A phenylalanine lying near a cluster of tyrosines marks the site described here, on a largely helical face of a hemerythrin-like metal-binding protein from *Sulfurimonas gotlandica*. The binder is an antibody Fv, numbered sequentially along each chain. All structures are modelled, and every stated effect on binding comes from calculation rather than measurement.

Target, possibly a single domain of the protein: MDDTHSEFLELLAKIKVCEDADFLPLFKKIIEHTRGHFSLEEGIMEKYNFNEAQVHIDEHKRLLGEMEYFYTNALKLPVFGESYIKYYAYDKFKDHIVTLDTQLATYLKDNNISI

Starting design: VH: QVQLVQSGAEVKKPGSSVKVSCKASGGSIRGSVISWVRQAPGQGLEWMGWILLLLRLLNYAQKFQGRVIITADESSNTAYMELNSLKSEDTAVYYCAKTPSANPGDLIEVMGMPFDIWGQGTMVTVSS VL: DIVLTQTPLSLPVSLGDQASISCRSSQSVVFSNGSSYVHWYLQKPGQSPKLLIYKVSNRYSGVPDRFSGSGSGTDFTLKISRVEAEDLGVYFCSQGSQGPDITFGAGTKLELK

Predicted structure:
């Protein structure tokens, strides 16, 4: 979990400074990595009957849809993807990860679940 | 309620430039799409471009690409539109208009939302 | 590019009439989240446009319930159930569903017979 989060945030940091030719391929890779990461989190939430699971699943869907929107528009206007990644995406996903980890950890403790 | 107040009417010669300001009060422009829309006498509305300060993102209509410069200053809560190489067909009322502010988790919604607040308009007349 | 075609361009009415204005898009304006970001504005002479209806059917704050919007896909309609004098002016539809560009229809002038 923490290693997957660190790897993901490192990819987001990497794309912020990448060469122009690498941006779109890297953005697409980040979207697929995000999809896999969210699927893993949803599996953990389901396994342990996390009481806020649906709220987070809905947020995952909204965030993926947002990334896909900015990727699609970056095909025509590269700055659209660059600005999204540089000024918004890193902090947004970092905040999501911190929030989920805190809420999940609290839930597991309150329900005496060890992992 | 947010209000948008624009700079006053201008008379310009062909080949010159104009810069129109749009000052917001009653709320920050940072999380809103601020658009510029013009209307030639007796004509419809023509979108020119927008700025979203939250993303430091600009988008220009293809027709105006290369002639229009849209900027904004968060500290003065003011947006600007500069149109260069003016022609007589640029004679129009120029409006600024804004969307509702972004919810941090709903950026797509802000980009598609309507202009709920409009400035009073700035008449720009281009004549020789 | 998306084109919005409004019909009619001029709509003469008597006060108390029902009025109906069409906005047709050259391509689908249904966004990936299922929403259509189609909006309606009224511009009275010498005034800025004012928002009436947003996202197809939602009345903006302060807009009378005699205004209603409907539609899906490519076809959208604004209706006024009983036209009053303050409703006269030019109505514009707009879209922001596809891509970052904004599109306006050409306008429909609602005027007395």
């Amino acid at each position: 979990m923490d290693d997957t989060h660190s790897e993901f945030l490192e990819l987001l940091a990497k794309i912020k400074v990448c060469e122009d030719a690498d941006f779109l391929p890297l953005f697409k890779k980040i979207i697929e990595h995000t999809r896999g990461h969210f699927s893993l989190e949803e599996g953990i939430m389901e396994k342990y009957n996390f009481n806020e699971a649906q709220v987070h699943i809905d947020e995952h869907k909204r965030l993926l849809g947002e990334m896909e929107y900015f990727y699609t528009n970056a095909l025509k206007l590269p700055v659209f993807g660059e600005s999204y990644i540089k000024y918004y995406a890193y902090d947004k996903f970092k905040d999501h990860i911190v929030t989920l980890d805190t809420q999940l950890a609290t839930y597991l403790k309150d329900n005496n679940i060890s992992i | 309620q947010v209000q948008l107040v624009q700079s006053g009417a201008e008379v310009k010669k062909p080949g010159s430039s104009v810069k129109v300001s749009c000052k917001a009060s009653g709320g920050s422009i940072r999380g809103s799409v601020i658009s510029w829309v013009r209307q030639a006498p007796g004509q419809g509305l023509e979108w020119m471009g927008w700025i979203l300060l939250l993303l430091r993102l600009l988008n220009y209509a293809q027709k105006f690409q290369g002639r229009v410069i849209i900027t904004a200053d968060e500290s003065s809560n003011t947006a600007y539109m500069e149109l260069n190489s003016l022609k007589s067909e640029d004679t129009a009322v120029y409006y600024c208009a804004k969307t509702p502010s972004a919810n941090p988790g709903d950026l797509i919604e802000v980009m598609g939302m309507p202009f709920d607040i409009w400035g009073q308009g700035t008449m720009v007349t281009v004549s020789s | 590019d998306i084109v919005l075609t409004q019909t009619p361009l001029s709509l003469p009415v008597s006060l108390g009439d029902q009025a109906s204005i069409s906005c047709r898009s050259s391509q689908s304006v249904v966004f990936s989240n299922g929403s259509s970001y189609v909006h309606w504005y009224l511009q009275k002479p010498g005034q800025s446009p004012k928002l009436l209806i947003y996202k197809v059917s939602n009345r903006y704050s302060g807009v009378p319930d005699r205004f209603s919007g409907s539609g899906s896909g490519t076809d959208f309609t604004l209706k006024i159930s009983r036209v009053e004098a303050e409703d006269l002016g030019v109505y514009f539809c707009s879209q922001g569903s596809q891509g970052p560009d904004i599109t306006f229809g050409a306008g429909t002038k609602l005027e007395l017979k």

Binder residues are labelled heavy or light, and all others belong to the target. Initially, heavy CDR-H2 meets Phe70, Val79, Phe80, Tyr87 and Tyr88. Heavy CDR-H3 extends from Arg62, Glu66 and Tyr69 across to Tyr84 and Tyr88, while the light chain touches Tyr69 and Phe80. The starting design is the first running best.

## Trial 1: heavy R56M + light P100T

Heavy Arg56 in CDR-H2 rests against Tyr87, and light Pro100 in CDR-L3 against Phe80. With both replaced, predicted binding is reduced. The variant cannot be placed reliably on the target, so its contacts are unknown and neither change can be singled out.

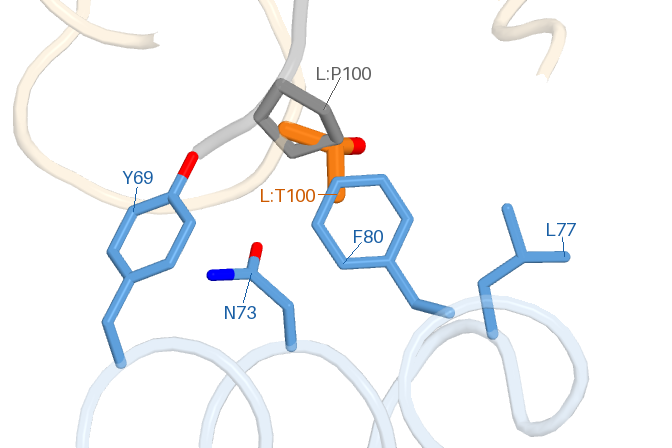
Light P100T near Tyr69, Asn73, Leu77 and Phe80, with the old side chain gray, the new one orange and target residues blue. Dashes in these pictures mark polar contacts in a single prediction; a bond that most other predictions lack is treated as absent in the text.

## Trial 2: light P100R

Here light Pro100, the neighbour of Phe80, alone becomes arginine. Predicted binding is sharply reduced, and no dependable pose emerges. A compact, nonpolar ring that restrains its loop probably suits this spot better than a long, charged chain.

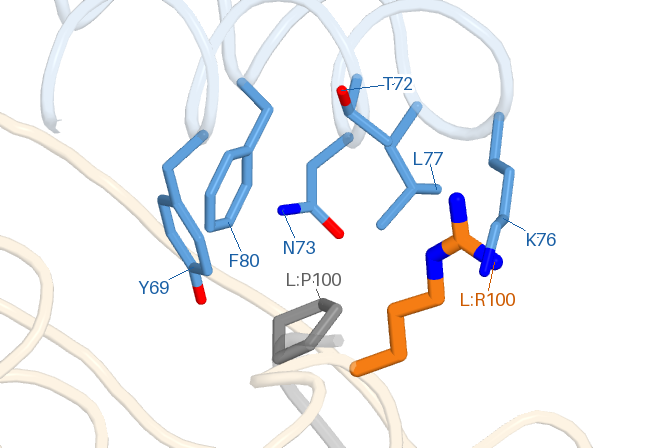
Light P100R laid onto the earlier design's pose, with Tyr69, Asn73, Lys76, Leu77 and Phe80.

## Trial 3: heavy L57N

Heavy Leu57 in CDR-H2 lies against Val79 and Phe80. Asparagine brings a large reduction in predicted binding and leaves the pose uncertain. The two side chains are similar in size, so the likely cost is putting a polar amide against a hydrophobic patch.

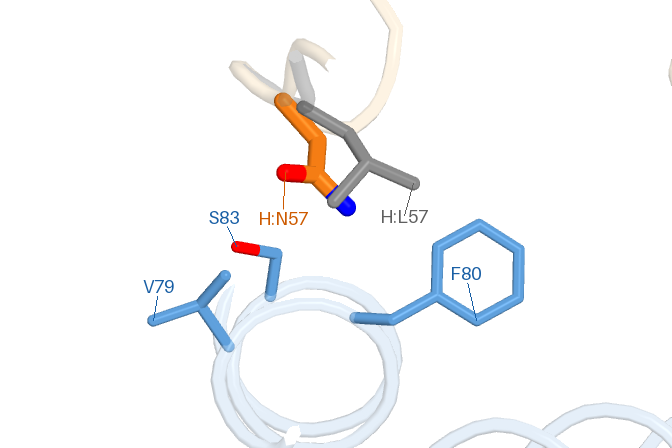
Heavy L57N beside Val79, Phe80 and Ser83.

## Trial 4: heavy L107F + light P100V

Heavy Leu107 in CDR-H3 nestles among Glu66, Phe70, Tyr84 and Tyr88, with its backbone hydrogen-bonded to Glu66; light Pro100 touches Phe80. Predicted binding is greatly reduced, with no trustworthy model of the complex. Phenylalanine may fit the leucine's space poorly, although the missing proline could also contribute.

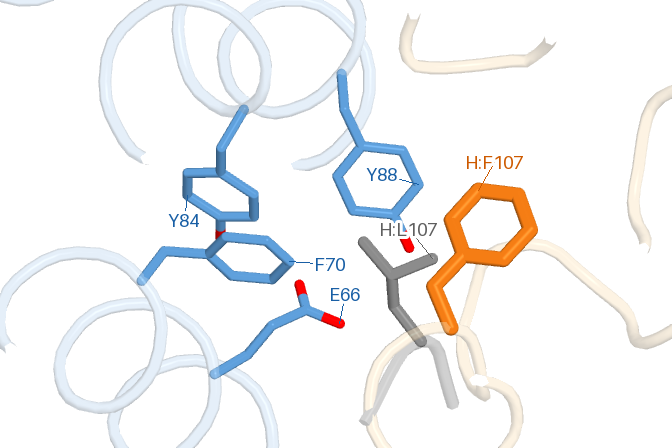
Heavy L107F laid onto the earlier design's pose, among Glu66, Phe70, Tyr84 and Tyr88.

## Trial 5: heavy A102E

Heavy Ala102 in CDR-H3 has no persistent contact with the target. With glutamate there, predicted binding is improved, and this variant becomes the running best.

Heavy Glu102 makes no lasting contact either, but the nearby loop does. The backbone of heavy Gly105 gains a hydrogen bond to Lys92, and heavy Asp106 settles against Arg62, though also near the like charge of Glu66. The benefit may come from a repositioned loop, or from added negative charge on a loop that approaches basic residues.

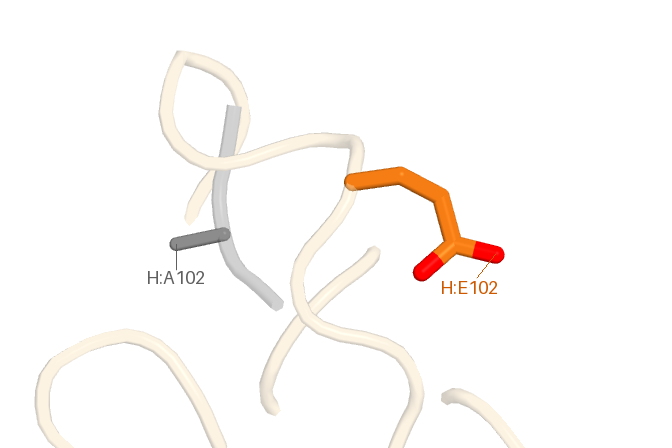
Heavy A102E, with the old binder laid onto the new pose and no target residue close enough to be drawn.

## Trial 6: heavy W50I

Heavy Trp50 in CDR-H2 leans on Phe80. Changing it to isoleucine leaves predicted binding reduced. The smaller side chain no longer holds the target, and heavy Met111 loses a contact with Phe70. Hydrophobicity alone seems insufficient here, where the broad indole probably supplies the reach to Phe80.

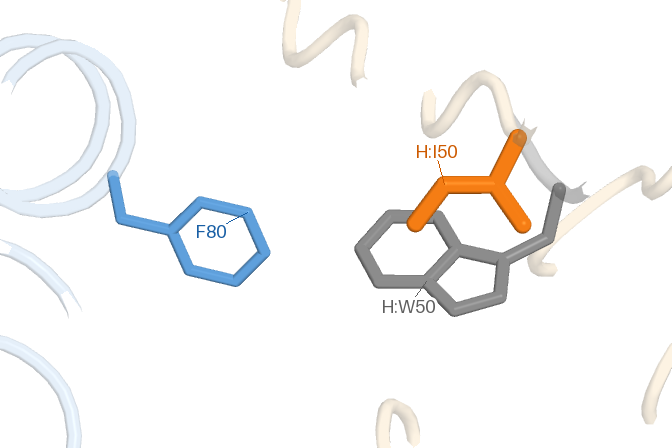
Heavy W50I next to Phe80.

## Trial 7: heavy R56L

Leucine replaces heavy Arg56, which lies against Tyr87. Predicted binding is reduced. Heavy Leu56 still touches Tyr87, and the backbone of heavy Pro104 gains a hydrogen bond to Tyr88, so the contacts do not explain the result. Arginine may offer the tyrosine cation–π or hydrogen-bonding interactions that leucine cannot.

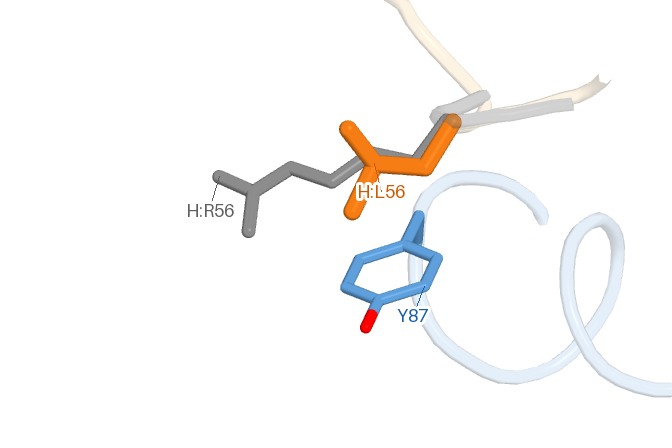
Heavy R56L next to Tyr87.

## Trial 8: heavy R56S + heavy L107F

These changes affect heavy Arg56, on Tyr87, and heavy Leu107, among Glu66, Phe70, Tyr84 and Tyr88. The result is heavily reduced predicted binding and no credible pose. Both positions have featured in earlier losses, and their shares of this one cannot be separated.

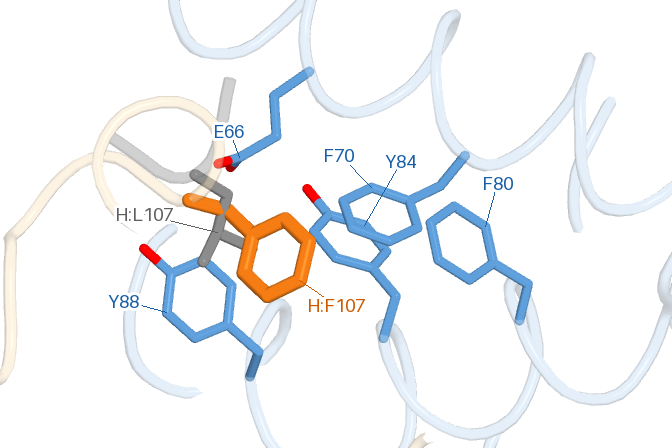
Heavy L107F with Glu66, Phe70, Phe80, Tyr84 and Tyr88.

## Trial 9: heavy P104R + light P100I

Heavy Pro104 in CDR-H3 only grazes Tyr88, while light Pro100 sits against Phe80. Together, the changes give reduced predicted binding. Light Ile100 keeps Phe80 and also reaches Asn73 and Leu77, but heavy Arg104 finds no stable partner and heavy Met111 parts from Phe70. Removing either proline may loosen its loop enough to outweigh the extra contact.

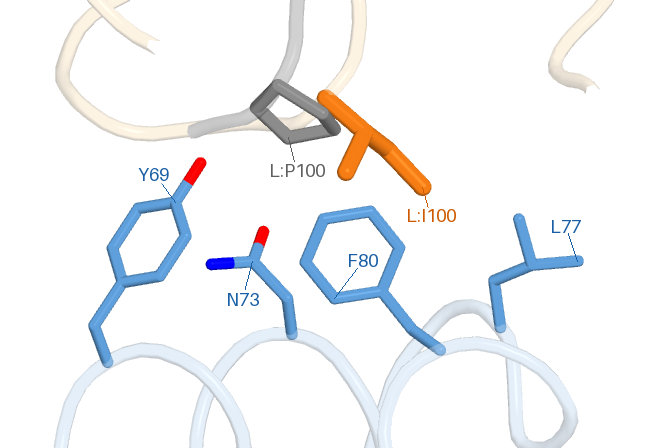
Light P100I with Tyr69, Asn73, Leu77 and Phe80.

## Trial 10: heavy L55Q + heavy L107F

Heavy Leu55 in CDR-H2 touches Phe70 and Tyr88, and its backbone hydrogen-bonds to Ser83. Heavy Leu107 shares those aromatic partners and also meets Glu66 and Tyr84. Predicted binding is reduced for the pair.

The pose shifts, leaving heavy Gln55 with only Tyr88 and heavy Phe107 with only Phe70. Heavy Leu57 trades Val79 and Phe80 for Tyr84, heavy Leu58 picks up Val79 and a backbone hydrogen bond to Ser83, and heavy Gly105 loses its bond to Arg62. The original leucines appear to seat both loops on the aromatic cluster.

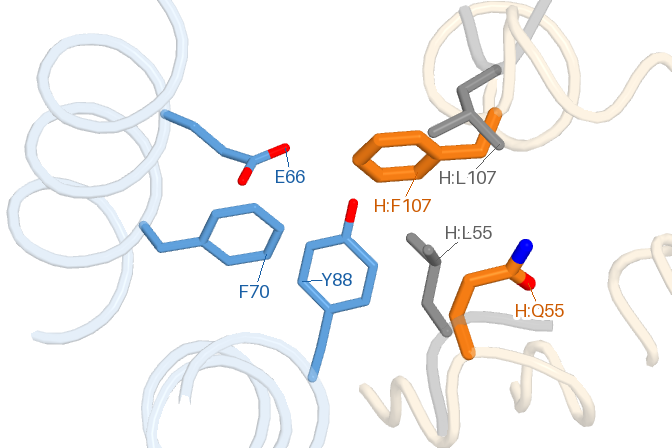
Heavy L107F + heavy L55Q near Glu66, Phe70 and Tyr88, with the old binder laid onto the new pose.

## Trial 11: heavy G112L

Heavy Gly112 in CDR-H3 has no consistent partner on the target. Leucine gives improved predicted binding and joins heavy A102E in the running best. The new side chain lies against Tyr69, probably adding nonpolar coverage of a ring that the binder already contacts.

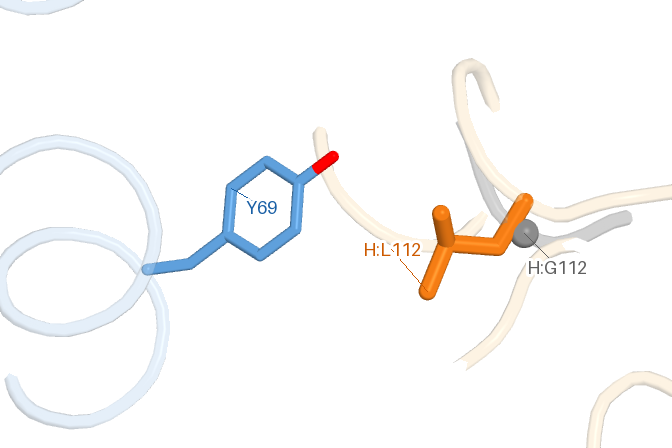
Heavy G112L next to Tyr69.

## Trial 12: light G99W

Light Gly99 in CDR-L3 just brushes Tyr69 and Asn73. With tryptophan, predicted binding is strongly reduced. The indole contacts Tyr69, Asn73 and Phe80, but heavy Trp50 and heavy Asn59 lose Phe80, and heavy Met111 loses Tyr69. Its bulk seems to displace existing heavy-chain contacts.

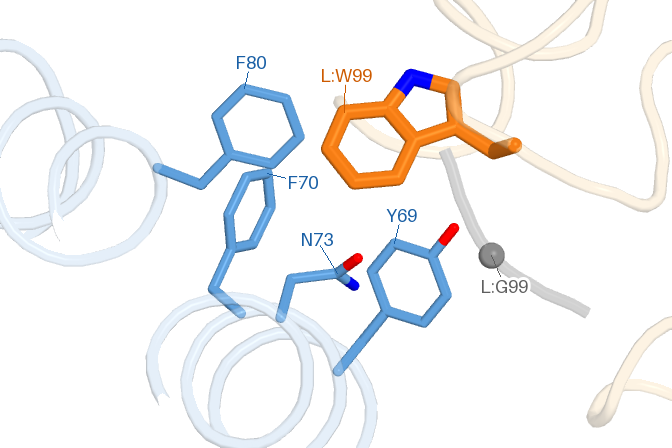
Light G99W among Tyr69, Phe70, Asn73 and Phe80.

## Trial 13: light F31H

Light Phe31 in CDR-L1 rests on Tyr69. Predicted binding is reduced when it becomes histidine, which makes only glancing contact with that tyrosine. The smaller, more polar ring presumably covers it less well.

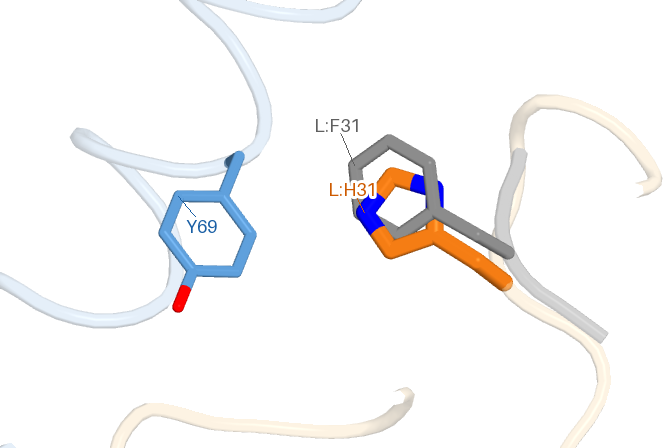
Light F31H next to Tyr69.

## Trial 14: heavy I108L + heavy M113G

In CDR-H3, heavy Ile108 touches Glu66 and Tyr69, whereas heavy Met113 has no regular target contact. Predicted binding is improved, and both changes enter the running best.

Heavy Leu108 keeps those partners and adds Gly65, while heavy Gly113 stays off the target. Heavy Glu102 now lies against Tyr88 and hydrogen-bonds to it, although heavy Asn59 loses Phe80. Different side-chain branching or a more flexible backbone may let the loop settle better, but neither change is tested alone.

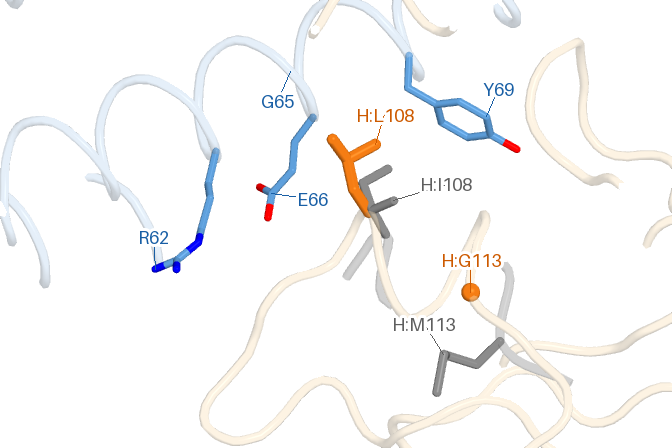
Heavy I108L + heavy M113G with Arg62, Gly65, Glu66 and Tyr69.

## The resulting design

The best design overall carries heavy A102E + I108L + G112L + M113G, all in CDR-H3. Its predicted binding is greatly improved over the start, and the modelled interface is moderately confident. In this model, heavy Glu102 also forms a salt bridge with Lys92, and heavy Arg56 hydrogen-bonds to Tyr87.

Final design: VH: QVQLVQSGAEVKKPGSSVKVSCKASGGSIRGSVISWVRQAPGQGLEWMGWILLLLRLLNYAQKFQGRVIITADESSNTAYMELNSLKSEDTAVYYCAKTPSENPGDLLEVMLGPFDIWGQGTMVTVSS VL: DIVLTQTPLSLPVSLGDQASISCRSSQSVVFSNGSSYVHWYLQKPGQSPKLLIYKVSNRYSGVPDRFSGSGSGTDFTLKISRVEAEDLGVYFCSQGSQGPDITFGAGTKLELK

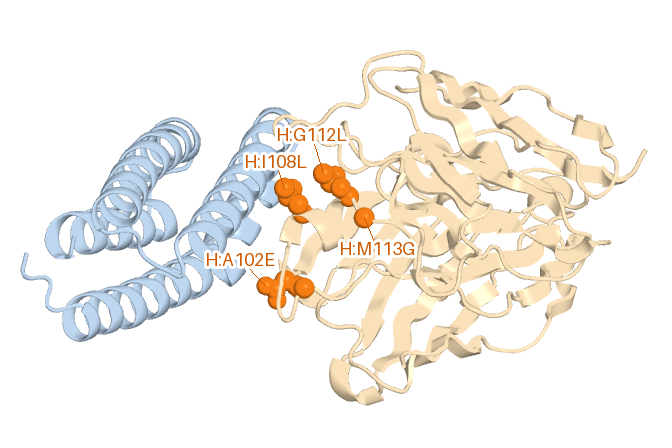
The whole final complex, with the target pale blue, the binder pale orange and side chains that differ from the start as orange spheres.

## What the target wants

The predictions favor close-fitting hydrophobic side chains over the target's aromatic rings. Around Phe80, these are heavy Trp50, heavy Leu57 and light Pro100. Heavy Leu55 and Leu107 cover Phe70 and Tyr88, while heavy Leu108, Met111 and Leu112 join light Phe31 on Tyr69. Charged residues are favored in particular places: heavy Arg56 at Tyr87, and heavy Glu102 near Tyr88 and Lys92.

The predictions disfavor polar replacements at heavy 57 and light 31, a smaller side chain at heavy 50, arginine at light 100 and tryptophan at light 99. Every variant carrying phenylalanine at heavy 107 also fares worse, though that change is never isolated. Overall, the models favor refining CDR-H3 while preserving the contacts already made by CDR-H2 and the light chain.